Nanobody changes at the surface of a bacterial glutathione S-transferase

The target is a bacterial protein annotated as a glutathione S-transferase. The site combines a helical stretch with a nearby loop that leads into a strand.

Target sequence: MSKIYHIIKAQDWKEAQKVGTYAPESLKNEGFIHFSKADQILGVANSFYKNQNDLLILRVDPDKLKAELKIEPPLEAPMSGVLFPHLYGELNLDAVEGSVNFTMNEDGLFELPADLIG

Starting nanobody: EVQLVESGGGLVQPGRSLTLSCAASGFSVSTYVMGWYRQAPGKQRELVAAIWYDSINYADSVKGRFTISRDNAKNSIYLQMNSLRPEDTALYYCAAYDPGEKEWYWGQGTQVTVSS

The predicted pose of the binder on its target:
Amino acid sequence: MSKIYHIIKAQDWKEAQKVGTYAPESLKNEGFIHFSKADQILGVANSFYKNQNDLLILRVDPDKLKAELKIEPPLEAPMSGVLFPHLYGELNLDAVEGSVNFTMNEDGLFELPADLIG
Amino acid sequence: EVQLVESGGGLVQPGRSLTLSCAASGFSVSTYVMGWYRQAPGKQRELVAAIWYDSINYADSVKGRFTISRDNAKNSIYLQMNSLRPEDTALYYCAAYDPGEKEWYWGQGTQVTVSS
């Protein structure tokens, strides 16, 4: 299965590594953790993360996830034609293959890091 | 003001092809979720194809026959419809969804009729 990706504050990733698992507020508030397919990362970043700094992208192997992963539309726009990976439980950290820095260009738009896929 | 203007509809025989166009103004097609939707008589409006950045999704009924594309320089999206069937007869709409503001914008539609 293709890799999935999660945009996270660097501080939140540090805390997850200390605790040994990752359980963001969306898990409590919505019941799942939001993930992106590779071709969705820029759309998510530019729609929801504009003007945020100190971000990382986590690359995750979905075959190593312990919680259930569903590919489903966003709750607020079921007819939008966009389907996202939603993880219905905590992210076990042994599923995380790596992290890369994620920054905006001079125009205030995100660009995919060169080392994200490889 | 956001506007979406569809064109390219018409009457065609089964097995033939059509290309629909949608010219957008008031926003960039490169940033919103752009899509084609259709509504046949007596049926609900349904998604045909959507494009968002590099992500593309199709309804099962059109996979392999229809192709959505985007031209950022012309601020337009297109739907190439091949191997048309009578079941593809519908009013086709261009739509834009702004996921940040959670707003929908719709065109007026262009009619596609597939008949002998």

Structures and outcomes alike come from computation, and none is measured in an experiment. Each step changes one nanobody residue in the parent, the best design so far. Numbering is sequential along each chain, and the CDRs are the nanobody's variable loops.

1. Is there a binding penalty for p.Asp54His in CDR2, where the aspartate rests against target Asp39? None is predicted, and no bonus either, so the parent stays. Histidine only grazes Asp39, binder Ser55 loses its contact there, and binder Tyr53 loses its hydrogen bond to target Asn46. Relief of charge repulsion may offset these losses.

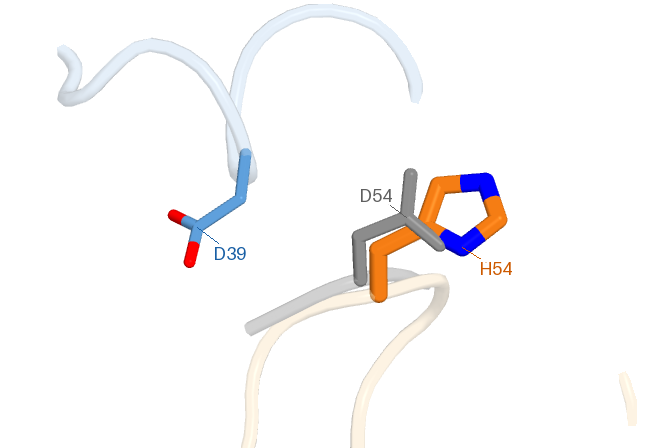
The change p.Asp54His beside target Asp39, with the old side chain gray, the new one orange and the target blue. Here and below, any dashes link polar atoms that lie close in one sampled model; the description keeps to bonds found in a majority of the models.

2. Does p.Tyr53Arg damage binding, given that this CDR2 tyrosine lies on target Leu42 and Gly43 and hydrogen-bonds to Asn46? It does: predicted binding suffers greatly. No reliable pose emerges, so one can only infer that a flexible, charged chain substitutes poorly for the ring.

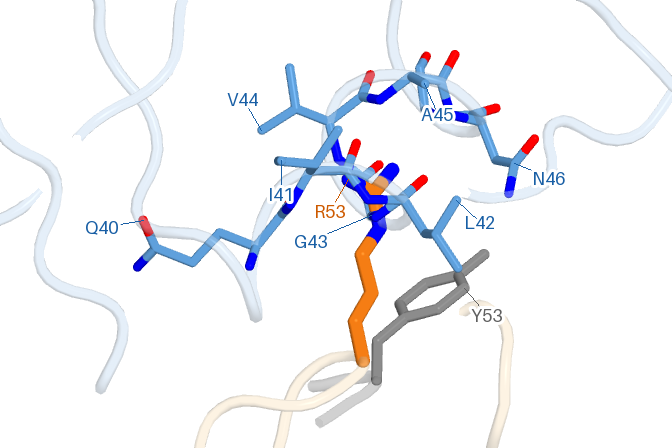
The p.Tyr53Arg variant laid onto the parent's pose, with target residues Gln40 to Ser47.

3. What happens if p.Trp104Phe shrinks the CDR3 ring that meets target Met79 and Ser80? Predicted binding stays put, and tryptophan is retained. Phenylalanine reaches both residues, suggesting that a smaller ring suffices, although binder Tyr53 and Asp54 lose their links to target Asn46 and Asp39.

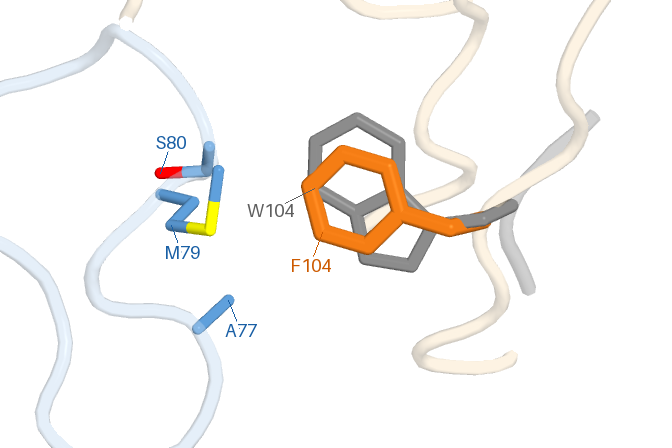
The change p.Trp104Phe with target Ala77, Met79 and Ser80.

4. Does p.Pro99Phe, replacing a CDR3 proline that touches target Ser47, affect binding? It seems to: modelled binding improves greatly, and this becomes the parent. Phenylalanine nestles among target Phe48, Pro74, Val82 and Phe84. Burial in this hydrophobic cluster probably outweighs the contacts lost elsewhere, with target Asn46, Asp39 and Glu76.

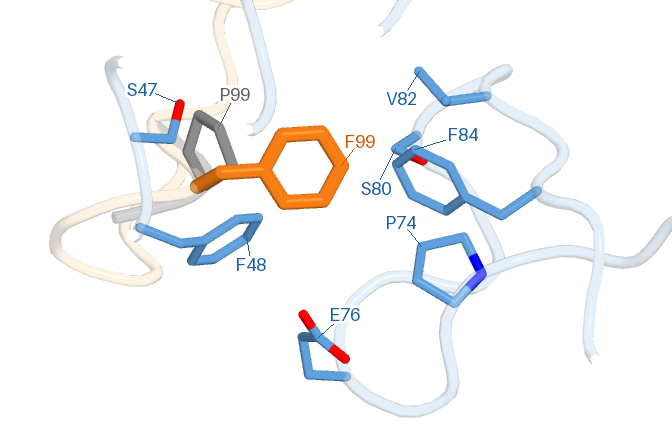
The change p.Pro99Phe with target Ser47, Phe48, Pro74, Val82 and Phe84.

5. If the parent acquires p.Asp54Gly, removing a side chain that now only brushes target Asp39, which way does binding move? Upward, by prediction, and the change is carried forward. Glycine hardly touches Asp39 either, so contacts do not explain the gain. Its backbone freedom may suit the loop.

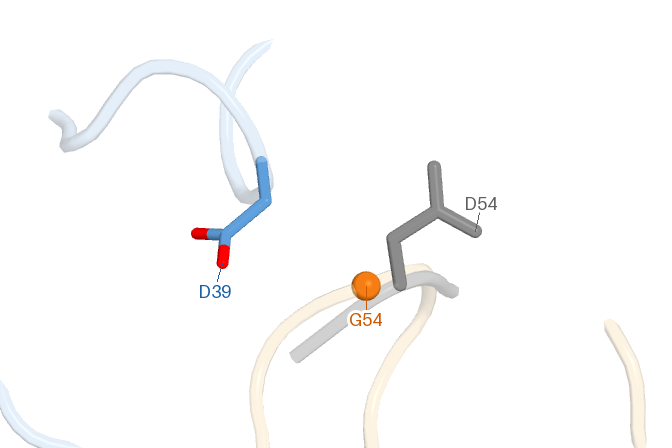
The change p.Asp54Gly beside target Asp39.

6. After p.Tyr53Lys replaces the ring lying on target Leu42 and Gly43, does the binder attach better? No, it is predicted to attach far less well. As with arginine, the binder cannot be placed with confidence, which hints that this helix surface prefers a flat ring to a long cation.

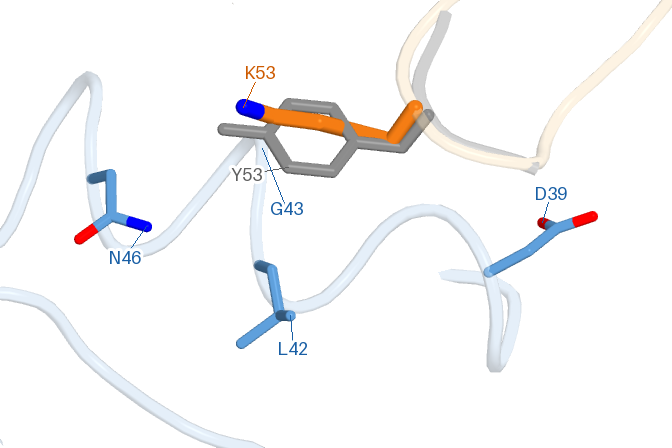
The change p.Tyr53Lys with target Asp39, Leu42, Gly43 and Asn46.

7. Is there a penalty for p.Gly54Tyr, at a glycine that scarcely meets target Asp39? Yes, a large one is computed. Tyrosine merely skims target Asp39 and Leu42, which explains little. Possibly the loop needs a shape that glycine adopts more easily than this bulky residue.

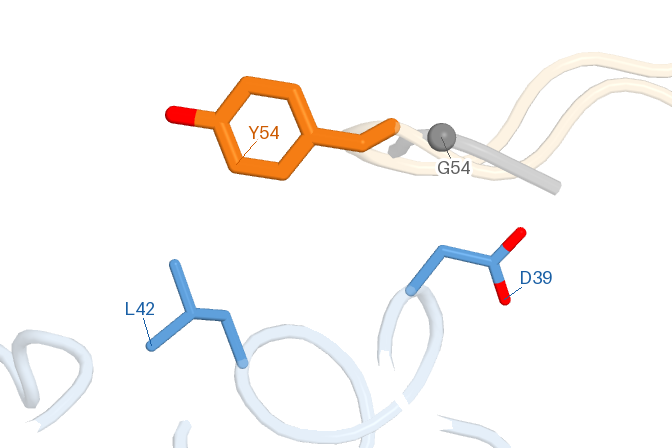
The change p.Gly54Tyr near target Asp39 and Leu42.

8. Does p.Trp52Leu harm binding, where the CDR2 tryptophan spans target Gln40, Gly43, Val44, Val82 and Phe84? It does: modelled binding suffers badly. The binder takes a different pose, with leucine against target Phe48. The broad indole ring probably helps hold the binder across both helix and loop.

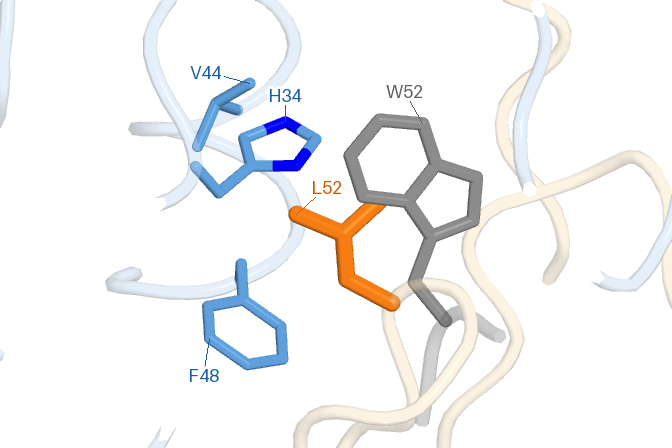
The change p.Trp52Leu, with the parent laid onto the new pose near target His34, Val44 and Phe48.

9. What follows from p.Ala50Ser, at a CDR2 alanine sitting against target Gly81? Predicted binding decreases, even though serine hydrogen-bonds to the Gly81 backbone. A hydroxyl must shed water to enter an interface, and the new bond may not repay that cost.

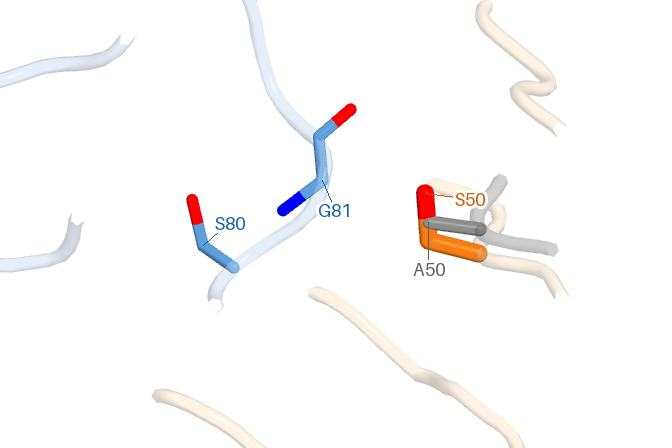
The change p.Ala50Ser beside target Ser80 and Gly81.

10. Does it matter if p.Trp104Gly removes the ring resting on target Met79 and Ser80? It seems to: computed binding weakens. Glycine makes no lasting contact. Binder Tyr97 and Phe99 now reach target Ser80, and binder Ser55 hydrogen-bonds to target Asp39, but these apparently cannot replace the ring.

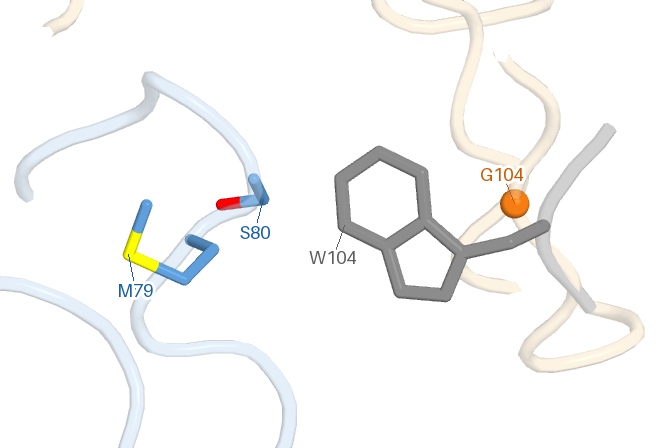
The change p.Trp104Gly with target Met79 and Ser80.

11. Which way does binding move with p.Ser55Asp, at a CDR2 serine that only grazes target Asp39 and Gln40? Upward, the model predicts, and this becomes the parent. Aspartate forms a salt bridge with target Lys37, presses against Asp39 and Gln40, and hydrogen-bonds to Gln40. These gains likely outweigh repulsion from the nearby Asp39.

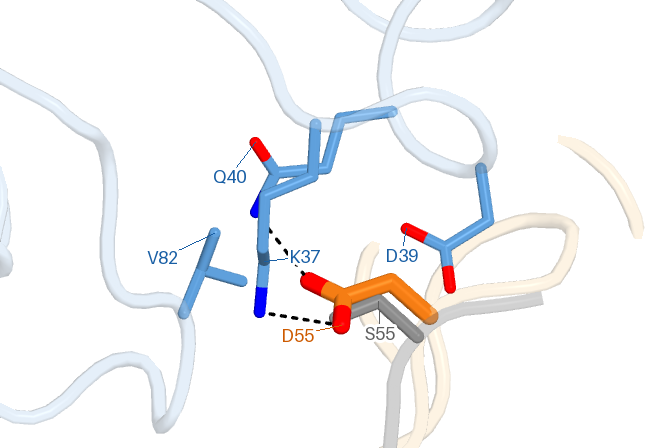
The change p.Ser55Asp with target Lys37, Asp39, Gln40 and Val82.

12. Does the binder attach better after p.Phe99His swaps the ring held among target Phe48, Pro74, Val82 and Phe84? No, predicted attachment is far poorer. Histidine keeps only Phe48 and Phe84, while binder Lys102 regains target Glu76. A smaller, polar ring probably fits this greasy cluster poorly.

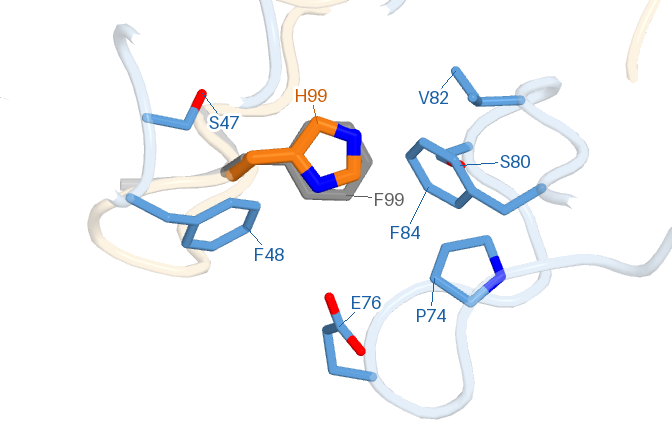
The change p.Phe99His with target Phe48, Pro74, Glu76, Val82 and Phe84.

13. Is there a cost to p.Tyr53Phe, where this parent's tyrosine covers target Leu42 and Gly43 and again hydrogen-bonds to Asn46? Yes, a penalty is predicted. Phenylalanine preserves the packing but cannot make the bond. The hydroxyl therefore seems useful, although that bond disappears without net cost in steps 1 and 3.

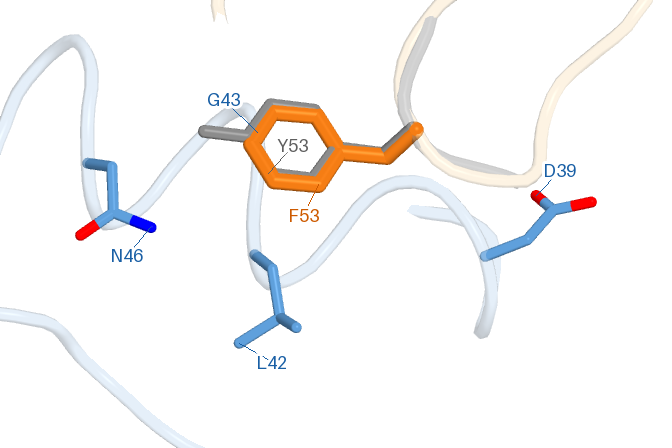
The change p.Tyr53Phe with target Asp39, Leu42, Gly43 and Asn46.

14. Does p.Trp104Phe damage binding in the current parent, whose tryptophan still meets target Met79 and Ser80? It doesn't: predicted binding is stable, and the parent stays. Phenylalanine holds both contacts, while binder Trp52 and Tyr97 add target Gln40 and Ser80, respectively. Either aromatic ring seems adequate.

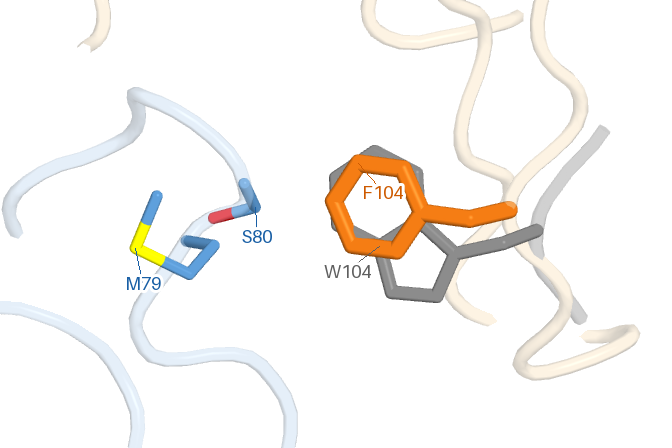
The change p.Trp104Phe beside target Met79 and Ser80.

15. What happens with p.Trp52Leu in this parent, where tryptophan covers target Gly43, Val44, Val82 and Phe84? Computed binding decreases sharply. Leucine touches target Gln40, Gly43, Val82 and Phe84, and binder Gly54 gains a backbone-to-backbone hydrogen bond with target Asp39. Despite having similar neighbours, leucine misses Val44 and presumably fills the space less fully.

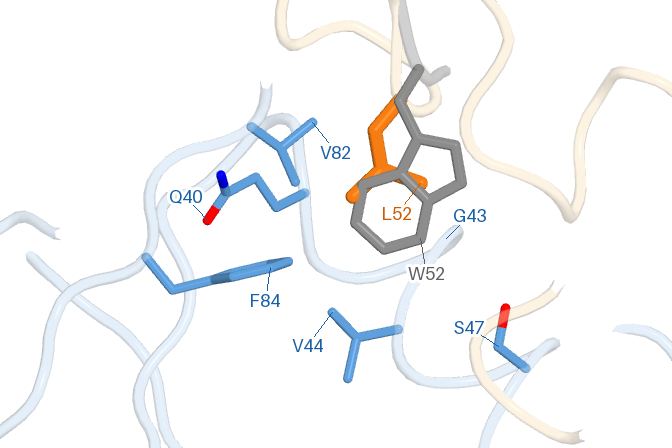
The change p.Trp52Leu with target Gln40, Gly43, Val44, Val82 and Phe84.

16. Is binding affected by p.Tyr97Ala, which trims a CDR3 tyrosine leaning on target Ala77? It seems so: predicted binding weakens greatly. Alanine has no stable contact, though binder Phe99 picks up Ala77 and binder Trp52 reaches target Gln40. One lost contact hardly explains so large a drop, so tyrosine may also brace CDR3.

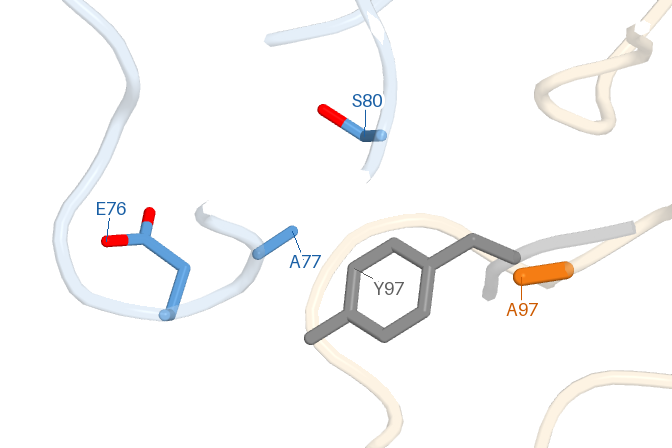
The change p.Tyr97Ala with target Glu76, Ala77 and Ser80.

17. If p.Asp55Asn neutralizes the aspartate that pairs with target Lys37, bonds to Gln40 and abuts Asp39, where does binding go? Downward, by prediction. Asparagine still touches Asp39 and Gln40 and hydrogen-bonds to Asp39, while binder Tyr37 gains a bond to the target Ser80 backbone. The lost salt bridge and Gln40 bond are probably worth more.

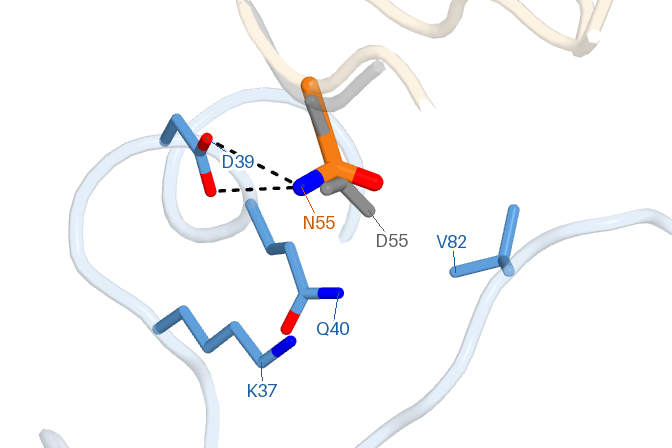
The change p.Asp55Asn with target Lys37, Asp39, Gln40 and Val82.

18. Does the binder attach better with p.Tyr53Asn, replacing the tyrosine that engages target Leu42, Gly43 and Asn46? No, it is expected to attach far less well. Asparagine only brushes target Asp39 and Gly43, though binder Tyr37 again bonds to the target Ser80 backbone. The short amide apparently supplies neither the ring's surface nor its reach.

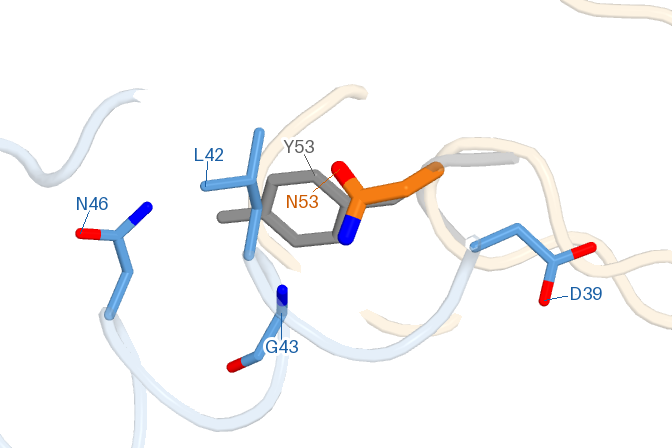
The change p.Tyr53Asn with target Asp39, Leu42, Gly43 and Asn46.

19. Is there a penalty for p.Trp52Phe, at the tryptophan bridging target Gly43, Val44, Val82 and Phe84? Yes, modelled binding falls, though less than with leucine. Phenylalanine retains only Gly43 and Val82, suggesting that ring size matters as well as aromatic character.

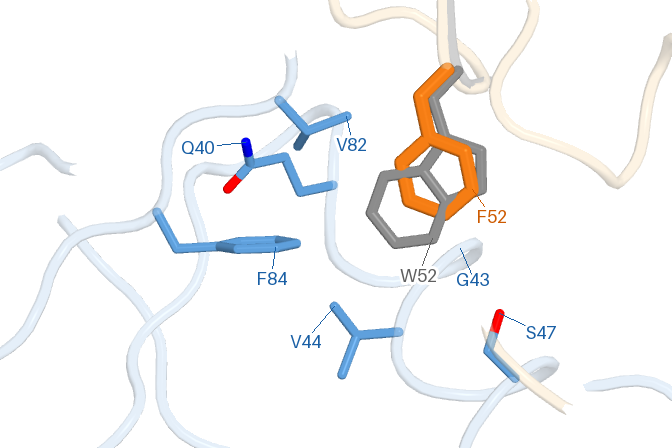
The change p.Trp52Phe with target Gly43, Val44, Val82 and Phe84.

The best design is the one from step 11, carrying p.Pro99Phe, p.Asp54Gly and p.Ser55Asp. It is predicted to bind far better than the start, and its interface is modelled with confidence.

Final nanobody: EVQLVESGGGLVQPGRSLTLSCAASGFSVSTYVMGWYRQAPGKQRELVAAIWYGDINYADSVKGRFTISRDNAKNSIYLQMNSLRPEDTALYYCAAYDFGEKEWYWGQGTQVTVSS

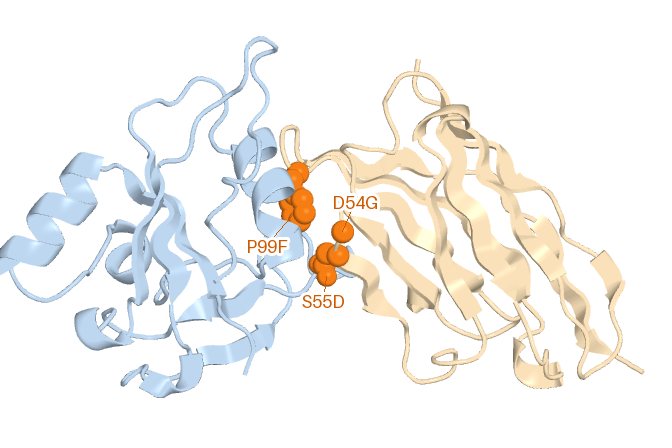
The whole final complex, with the target pale blue, the binder pale orange and side chains that differ from the start as orange spheres.

What does this target want from a binder? The predictions favor an aromatic core: binder Phe99 in the hydrophobic cluster, Trp52 spanning helix and loop, Tyr53 on the helix with its hydroxyl toward target Asn46, and binder Tyr97 against target Ala77. Binder position 104 accepts tryptophan or phenylalanine. Around this core, they favor alanine at 50, glycine at 54 and an aspartate at 55 that reaches target Lys37. Binder Val33, Tyr37, Leu47 and Asn57 also contact the target loop, but no step tests them.

The same predictions argue against smaller side chains at 52 and 97, histidine at 99 and glycine at 104. They also disfavor a positive, short or hydroxyl-free residue at 53, serine at 50, tyrosine at 54 and loss of the negative charge at 55.